Antibody variants against the pilus assembly protein PilZ

The target was the pilus assembly protein PilZ from Pseudomonadota: MTIENENTSTSAQPDKRSEHRTPMKCKLKVSHPSIGDQIVTTRDISDGGVFLLTENIPMPPVGTVVQGQVQGMGETAPVLKMKIVRMEPAGIGLKFIS

The starting antibody Fv, with heavy (H:) and light (L:) chains each numbered sequentially, was: VH: QVQLQESGPGLVKPSETLSLTCTVSGFSIRHHVWHWVRQAPGKGLEWLGVIDFLGSADYNTPFTSRLTISVDTSKNQFSLKLSSVTAADTAVYYCARLTFGGFDHWGQGTLVTVSS VL: EIVLTQSPDFQSVTPKEKVTITCRASQSVYSNLHWYQQKPDQSPKLLIKHASTLESGIPSRFSGSGSGTDFTLTINSLEAEDAATYYCQQSSAFPFTFGQGTKLEIK

Predicted structure:
């Protein structure tokens, strides 16, 4: 099991079912008045949500709506609204709203 | 000093809508998430739901069809409406503030009795 | 839904003794577990946040420990004013839930 990990999989049309969380590491700017702007890395993504690696960054509590914007694209990515729905030591789980 | 105060009718008829408002003073509603919790006489605490200042709410599962939580940032208030009430909804209703750990501020609570 | 089960439901205690109350979660809540004290006809009061952090203004005789699924609230030398009902509560995931409560009385 030390062979290559799943995050090297192609992103356009993954073989995985849409309900699965796809390993995906990208930079995302998370914004909220309590934390300002924070650059974090995603761990995985699904149709309805994302898990963000936020170890050592204090995050607002479950129920808080934050803004997220994918970084490093050639043009300005859209700003997304996301709600924190789960909190773990490694990070937070969020669902996309609207 | 942050203070929360519940207000609303203490008696509601069955099948009608229970409506409460929490007024927040000493702090802006814009920086936290705001909750409703209730306690039936002689019973434990029951979480009802939460709202953030942008109006995004989440509700406890049994209440998703009957409960609406709303916010009015211009009045520094948030509100609860629970429709189609029965005697089982008789309880003390609390509003509370959640920050980075636990509910650190609570209103005094208001008893709402559902009776004909 | 994460169920929190407290033990005991009720305890009659002599002043100055040590009191231990437990809270067990049906699945891991990590350290997102908080403790409250509620006296008759009063609002709950936060005692311990994040399993073990004492809230400002709470006497040091109160302490909390645990992580994951098993948590303990300890009162090291009970005072008469500690007669109350104690609740644990988790904020790890929606819906937020409370334990059923533990009532402490003074003998």
């Amino acid at each position: 099991m030390t062979i290559e990990n799943e995050n090297t999989s192609t992103s356009a049309q993954p073989d995985k079912r849409s309900e699965h969380r796809t390993p995906m590491k990208c930079k995302l700017k998370v914004s909220h008045p309590s934390i300002g702007d924070q650059i974090v890395t995603t761990r995985d993504i699904s149709d309805g949500g994302v898990f963000l690696l936020t170890e050592n960054i204090p995050m607002p509590p479950v129920g808080t709506v934050v803004q997220g914007q994918v970084q490093g694209m050639g043009e300005t990515a859209p700003v997304l609204k996301m709600k924190i729905v789960r909190m773990e030591p490694a990070g937070i789980g969020l669902k996309f709203i609207s | 000093q942050v203070q929360l105060q519940e207000s609303g009718p203490g008696l509601v008829k069955p099948s009608e809508t229970l409506s409460l408002t929490c007024t927040v003073s000493g702090f802006s509603i814009r920086h936290h998430v705001w909750h409703w919790v209730r306690q039936a006489p002689g019973k434990g605490l029951e979480w009802l739901g939460v709202i953030d200042f942008l109006g995004s709410a989440d509700y406890n599962t049994p209440f998703t069809s009957r409960l609406t939580i709303s916010v009015d940032t211009s009045k520094n208030q948030f509100s609860l409406k629970l429709s189609s009430v029965t005697a089982a909804d008789t309880a003390v209703y609390y509003c509370a503030r959640l920050t980075f750990g636990g509910f650190d501020h609570w209103g005094q609570g208001t008893l709402v009795t559902v009776s004909s | 839904e994460i169920v929190l089960t407290q033990s005991p439901d009720f305890q009659s205690v002599t002043p100055k003794e040590k009191v231990t109350i437990t809270c067990r979660a049906s699945q891991s809540v990590y350290s997102n577990l908080h403790w409250y004290q509620q006296k008759p006809d009063q609002s709950p009061k936060l005692l311990i946040k994040h399993a073990s952090t004492l809230e400002s203004g709470i006497p040091s005789r109160f302490s909390g420990s645990g992580s994951g699924t098993d948590f303990t609230l300890t009162i090291n030398s009970l005072e008469a004013e500690d007669a109350a009902t104690y609740y644990c509560q988790q904020s790890s995931a929606f819906p937020f839930t409370f334990g059923q409560g533990t009532k402490l009385e003074i003998k």

Every structure and every effect on binding described here came from computation rather than experiment.

The bottom line on L:Y30P was much poorer predicted binding than the starting design, which remained the incumbent. In CDR-L1, L:Y30 had rested against target E88 and P89, whereas the proline variant could not be placed reliably on the target. Proline removes the aromatic ring and restricts the backbone, and either effect may have been costly.

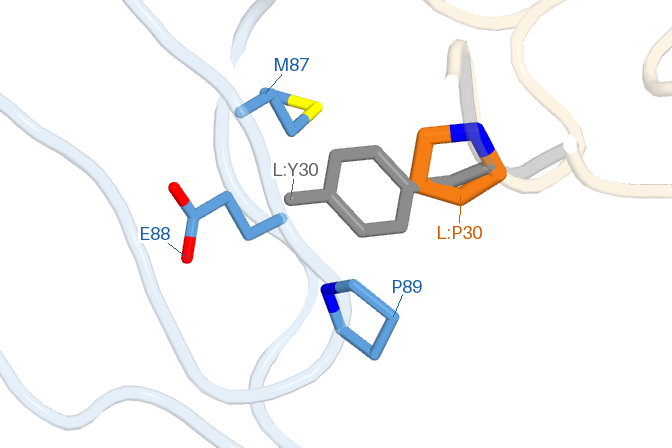
L:Y30P is laid onto the earlier design's pose, with the old side chain in gray, the new one in orange and target M87, E88 and P89 in blue. Here and below, any dashes link polar atoms that lie close in one sampled model; the text follows the consensus of the predictions, so the two can differ.

Next to be evaluated was L:Y30T + L:F94L, which was predicted to bind far more weakly than the incumbent. It removed the same tyrosine along with a CDR-L3 ring that had lain against target V62 and G63. No dependable model of the complex emerged, and this variant alone could not show which change was responsible.

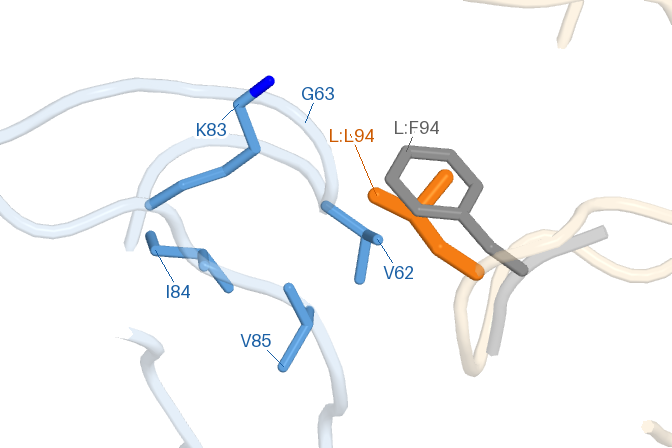
L:F94L is shown with target V62, G63 and K83 to V85.

The H:A57E + H:D58Y variant, set against the incumbent, was modelled as a far weaker binder. In CDR-H2, the backbone of H:A57 had hydrogen-bonded to target K83, while H:D58 had formed salt bridges with target K83 and K95. The variant's binding geometry was uncertain. Tyrosine cannot pair charges with lysine, and a glutamate one position along was perhaps badly placed to take over.

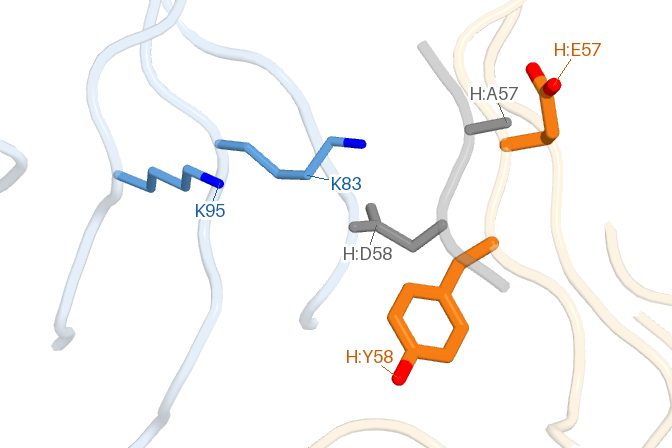
H:A57E and H:D58Y appear beside target K83 and K95.

For L:Y30R + L:S92M, the computed result was much poorer binding. The changes replaced the tyrosine over target E88 and P89 and a CDR-L3 serine whose backbone bonded to that of target M87. Arginine might seem a natural partner for a glutamate, but no trustworthy pose supported such a pairing. Lost ring packing or added bulk at L:92 could each have contributed.

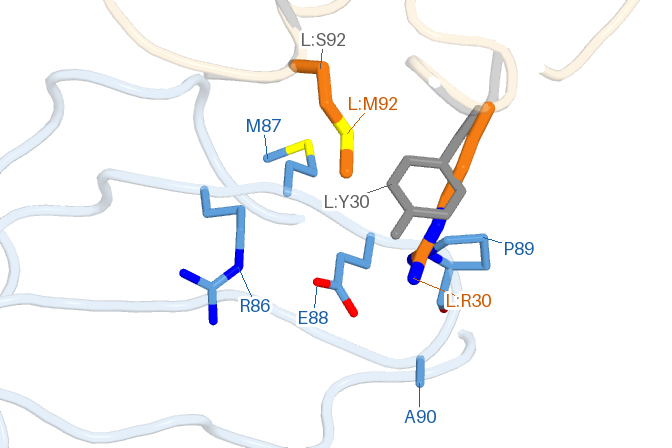
L:Y30R and L:S92M are overlaid on the earlier pose near target R86 to A90.

On evaluation, H:D52L + L:S92W was expected to bind far more weakly than the incumbent. H:D52, in CDR-H2, had sat against target V65, and L:S92 had made its backbone bond to target M87. Both small polar residues became hydrophobic, one of them much larger. Without a reliable structure, their effects could not be separated.

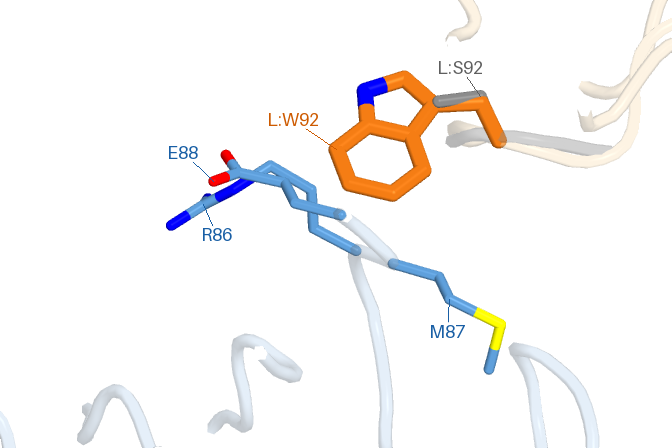
L:S92W is placed on the earlier pose beside target R86, M87 and E88.

Set against the incumbent, the variant with L:F94L alone was a stronger predicted binder, and it became the new incumbent. Leucine kept the contact with target V62, gave up the one with G63, and formed a main-chain hydrogen bond with the backbone of target V85. Elsewhere, H:V33 gained contact with target G63 and H:L54 lost contact with target V65. The smaller hydrophobic side chain probably let the two backbones approach. This result also pointed to L:Y30T as the liability in the earlier pair.

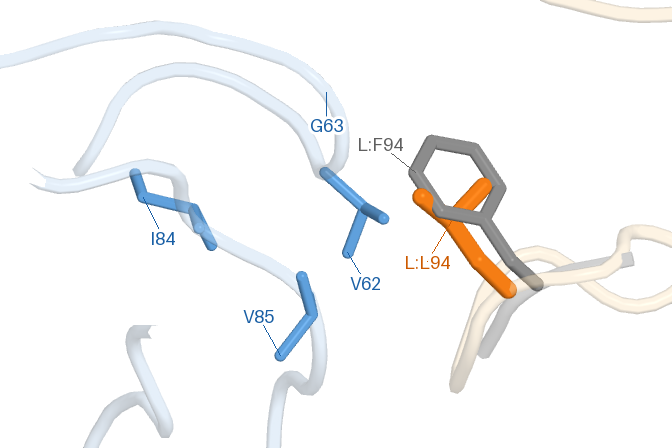
L:F94L is shown among target V62, G63, I84 and V85.

The verdict on H:V33F was much poorer predicted binding. This CDR-H1 valine had fitted against target G63 and T64, and with phenylalanine the model found no convincing arrangement. Packing against glycine means lying close to the target's main chain, so there may have been no room for a ring.

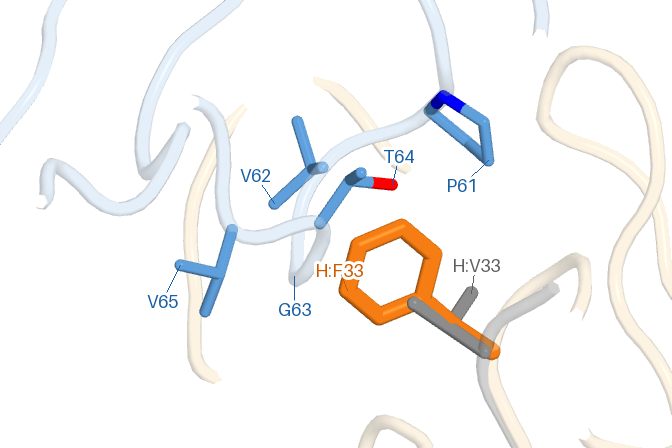
H:V33F is superimposed on the earlier pose along target P61 to V65.

Evaluated by itself, H:D52L gave a binder computed to bind far more weakly than the incumbent. The aspartate had both touched target V65 and hydrogen-bonded to its backbone. Leucine is similar in shape but its side chain cannot accept that bond, which was a plausible cause, although the new contacts could not be established.

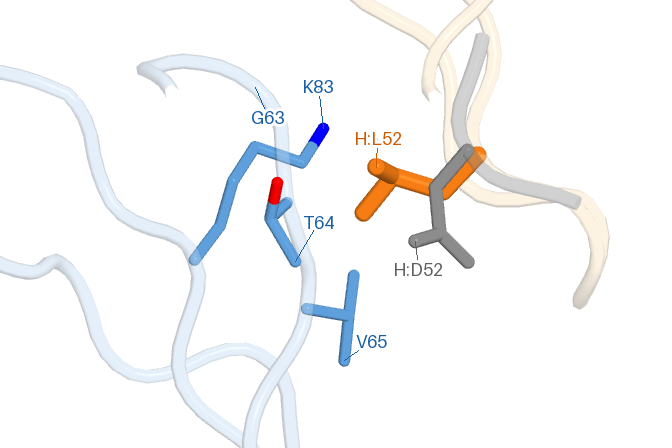
H:D52L is laid onto the earlier pose with target G63, T64, V65 and K83.

The H:F100R + L:A93M variant was a stronger binder than the incumbent in the prediction, and both changes were carried forward. In CDR-H3, H:F100 had only grazed target M59 and P60, whereas arginine hydrogen-bonded to the backbone of M59. In CDR-L3, L:A93 had scarcely reached target V85 and R86, whereas methionine lay against R86. Each long, flexible side chain turned a marginal contact into a definite one, so neither could be given sole credit.

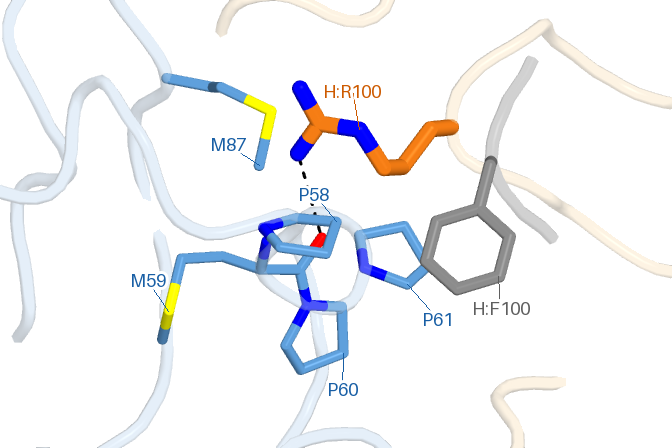
H:F100R is shown with target P58 to P61 and M87.

The bottom line on H:S56Q + L:Y30R was a large loss of predicted binding. H:S56, in CDR-H2, had hydrogen-bonded to target K83, and L:Y30 by now had a hydrogen bond to target E88 as well as its packing on E88 and P89. The variant had no well-defined pose. Another setback on replacing the tyrosine cast suspicion on that change, though glutamine may also have been too long for the serine's role.

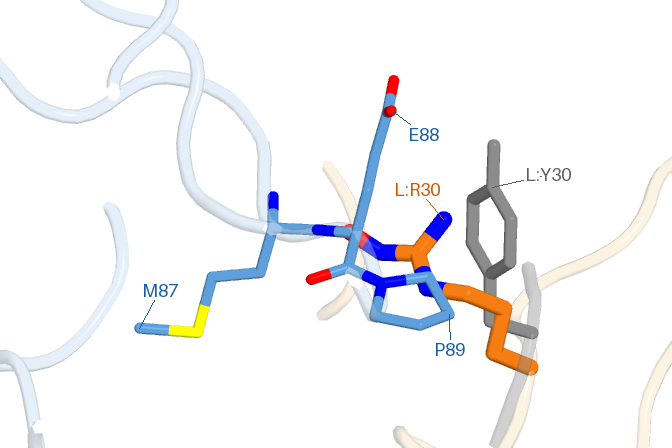
L:Y30R appears next to target M87, E88 and P89.

When H:R100L + L:L94W was evaluated, it was predicted to bind far more weakly than the incumbent. Leucine could not reproduce the arginine's bond to target M59, and tryptophan put a large ring where L:L94 had met target V62 and V85. Crowding at L:94 would agree with the earlier preference for leucine over phenylalanine, but the complex was too uncertain to confirm it.

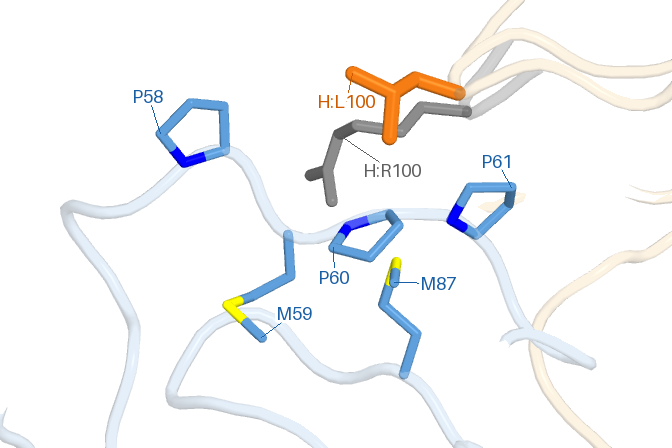
H:R100L is overlaid on the earlier pose near target P58 to P61 and M87.

The L:N32Y + L:M93A variant, compared with the incumbent, was a stronger modelled binder and took its place. In CDR-L1, L:N32 had hydrogen-bonded to the backbone of target M87. Tyrosine bonded instead to the backbone of target E88 and packed against both residues. L:93 returned to alanine and lost most of its contact with target R86. The tyrosine's broader contact was therefore the likelier source of the gain, although it was never tested alone.

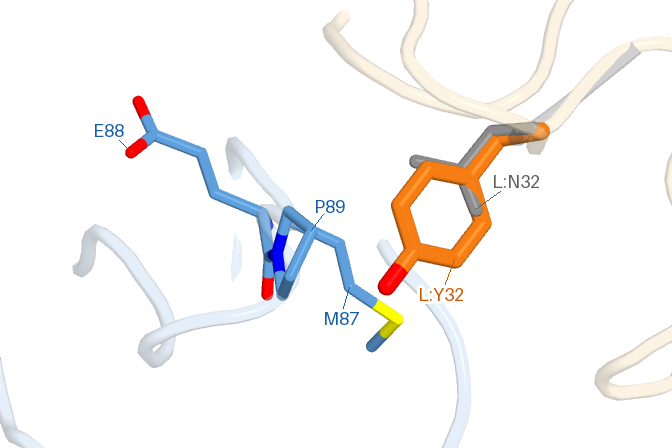
L:N32Y is shown beside target M87, E88 and P89.

For L:F96L, the result was improved predicted binding, and the change was kept. This CDR-L3 phenylalanine had pressed against target V62, while leucine only brushed it. The contacts did not explain the improvement, though relief of crowding was one possibility.

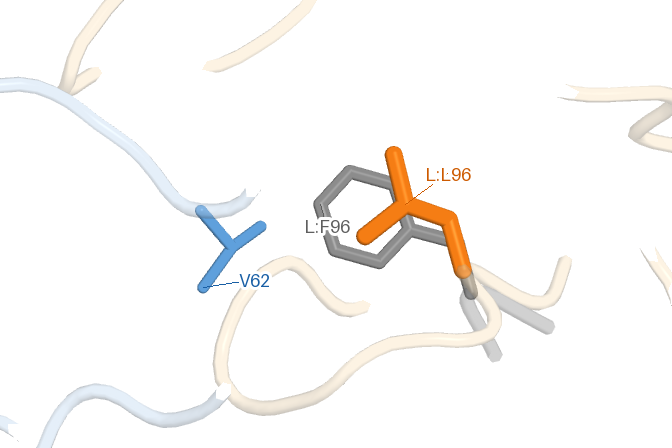
L:F96L is drawn with target V62.

Evaluation of H:H31I + H:R100P gave a binder expected to bind about as strongly as the incumbent, which was retained. In CDR-H1, isoleucine met target P33 as histidine had. Proline at H:100 gave up the arginine's contact with target P58 and its bond to M59, and settled against target P61. That hydrogen bond thus seemed dispensable here, perhaps because the new packing or the isoleucine compensated.

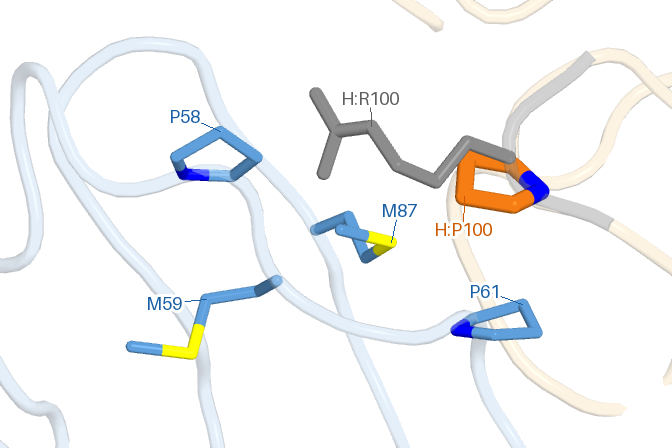
H:R100P is shown with target P58, M59, P61 and M87.

The L:S92W variant, set against the incumbent, was a far weaker predicted binder. Tryptophan preserved the hydrogen bonding to the backbone of target M87, and both it and L:A93 now leaned on target R86. However, L:Y32 lost its bond to the backbone of target E88. The bulky ring may have displaced the neighboring loop enough to outweigh the added packing.

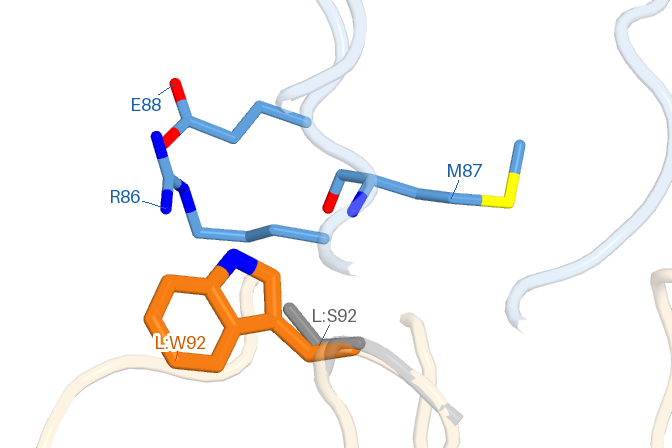
L:S92W appears with target R86, M87 and E88.

The best design overall carried H:F100R + L:N32Y + L:F94L + L:F96L. Its interface was modelled with confidence, and it was predicted to bind far better than the start. Its sequence was: VH: QVQLQESGPGLVKPSETLSLTCTVSGFSIRHHVWHWVRQAPGKGLEWLGVIDFLGSADYNTPFTSRLTISVDTSKNQFSLKLSSVTAADTAVYYCARLTRGGFDHWGQGTLVTVSS VL: EIVLTQSPDFQSVTPKEKVTITCRASQSVYSYLHWYQQKPDQSPKLLIKHASTLESGIPSRFSGSGSGTDFTLTINSLEAEDAATYYCQQSSALPLTFGQGTKLEIK

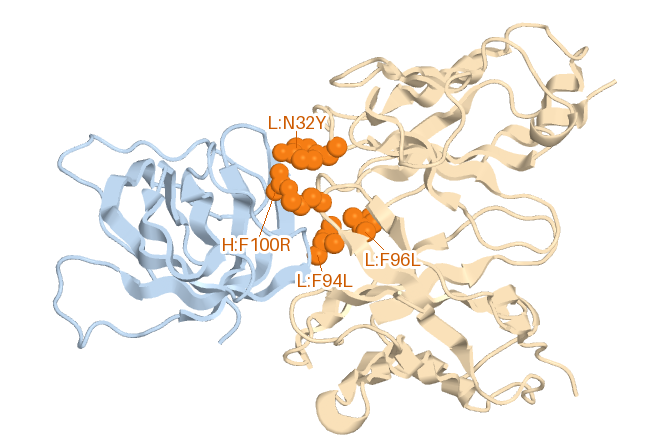
The final complex is shown with the target in pale blue, the binder in pale orange and the side chains that differ from the start as orange spheres.

Taken together, the predictions favored a binder that hydrogen-bonded to the exposed backbone of PilZ and packed closely around those bonds. On the light chain, this meant tyrosines at L:30 and L:32 over target M87 to P89, a small serine at L:92 beside target M87, and leucine rather than phenylalanine at L:94 and L:96 near target V62. On the heavy chain, they favored a compact valine at H:33 against target G63 and T64, and aspartate at H:52 for the backbone of target V65. H:S56, H:A57 and the acidic H:D58 held target K83, with H:D58 also reaching K95, although these were only changed in pairs. H:100 looked more permissive, accepting arginine or, alongside H:H31I, proline.

The predictions argued against replacing L:Y30, removing either CDR-H2 aspartate, or putting large rings at H:33, L:92 and probably L:94. Extra bulk appeared useful only where it left the nearby backbones room to meet.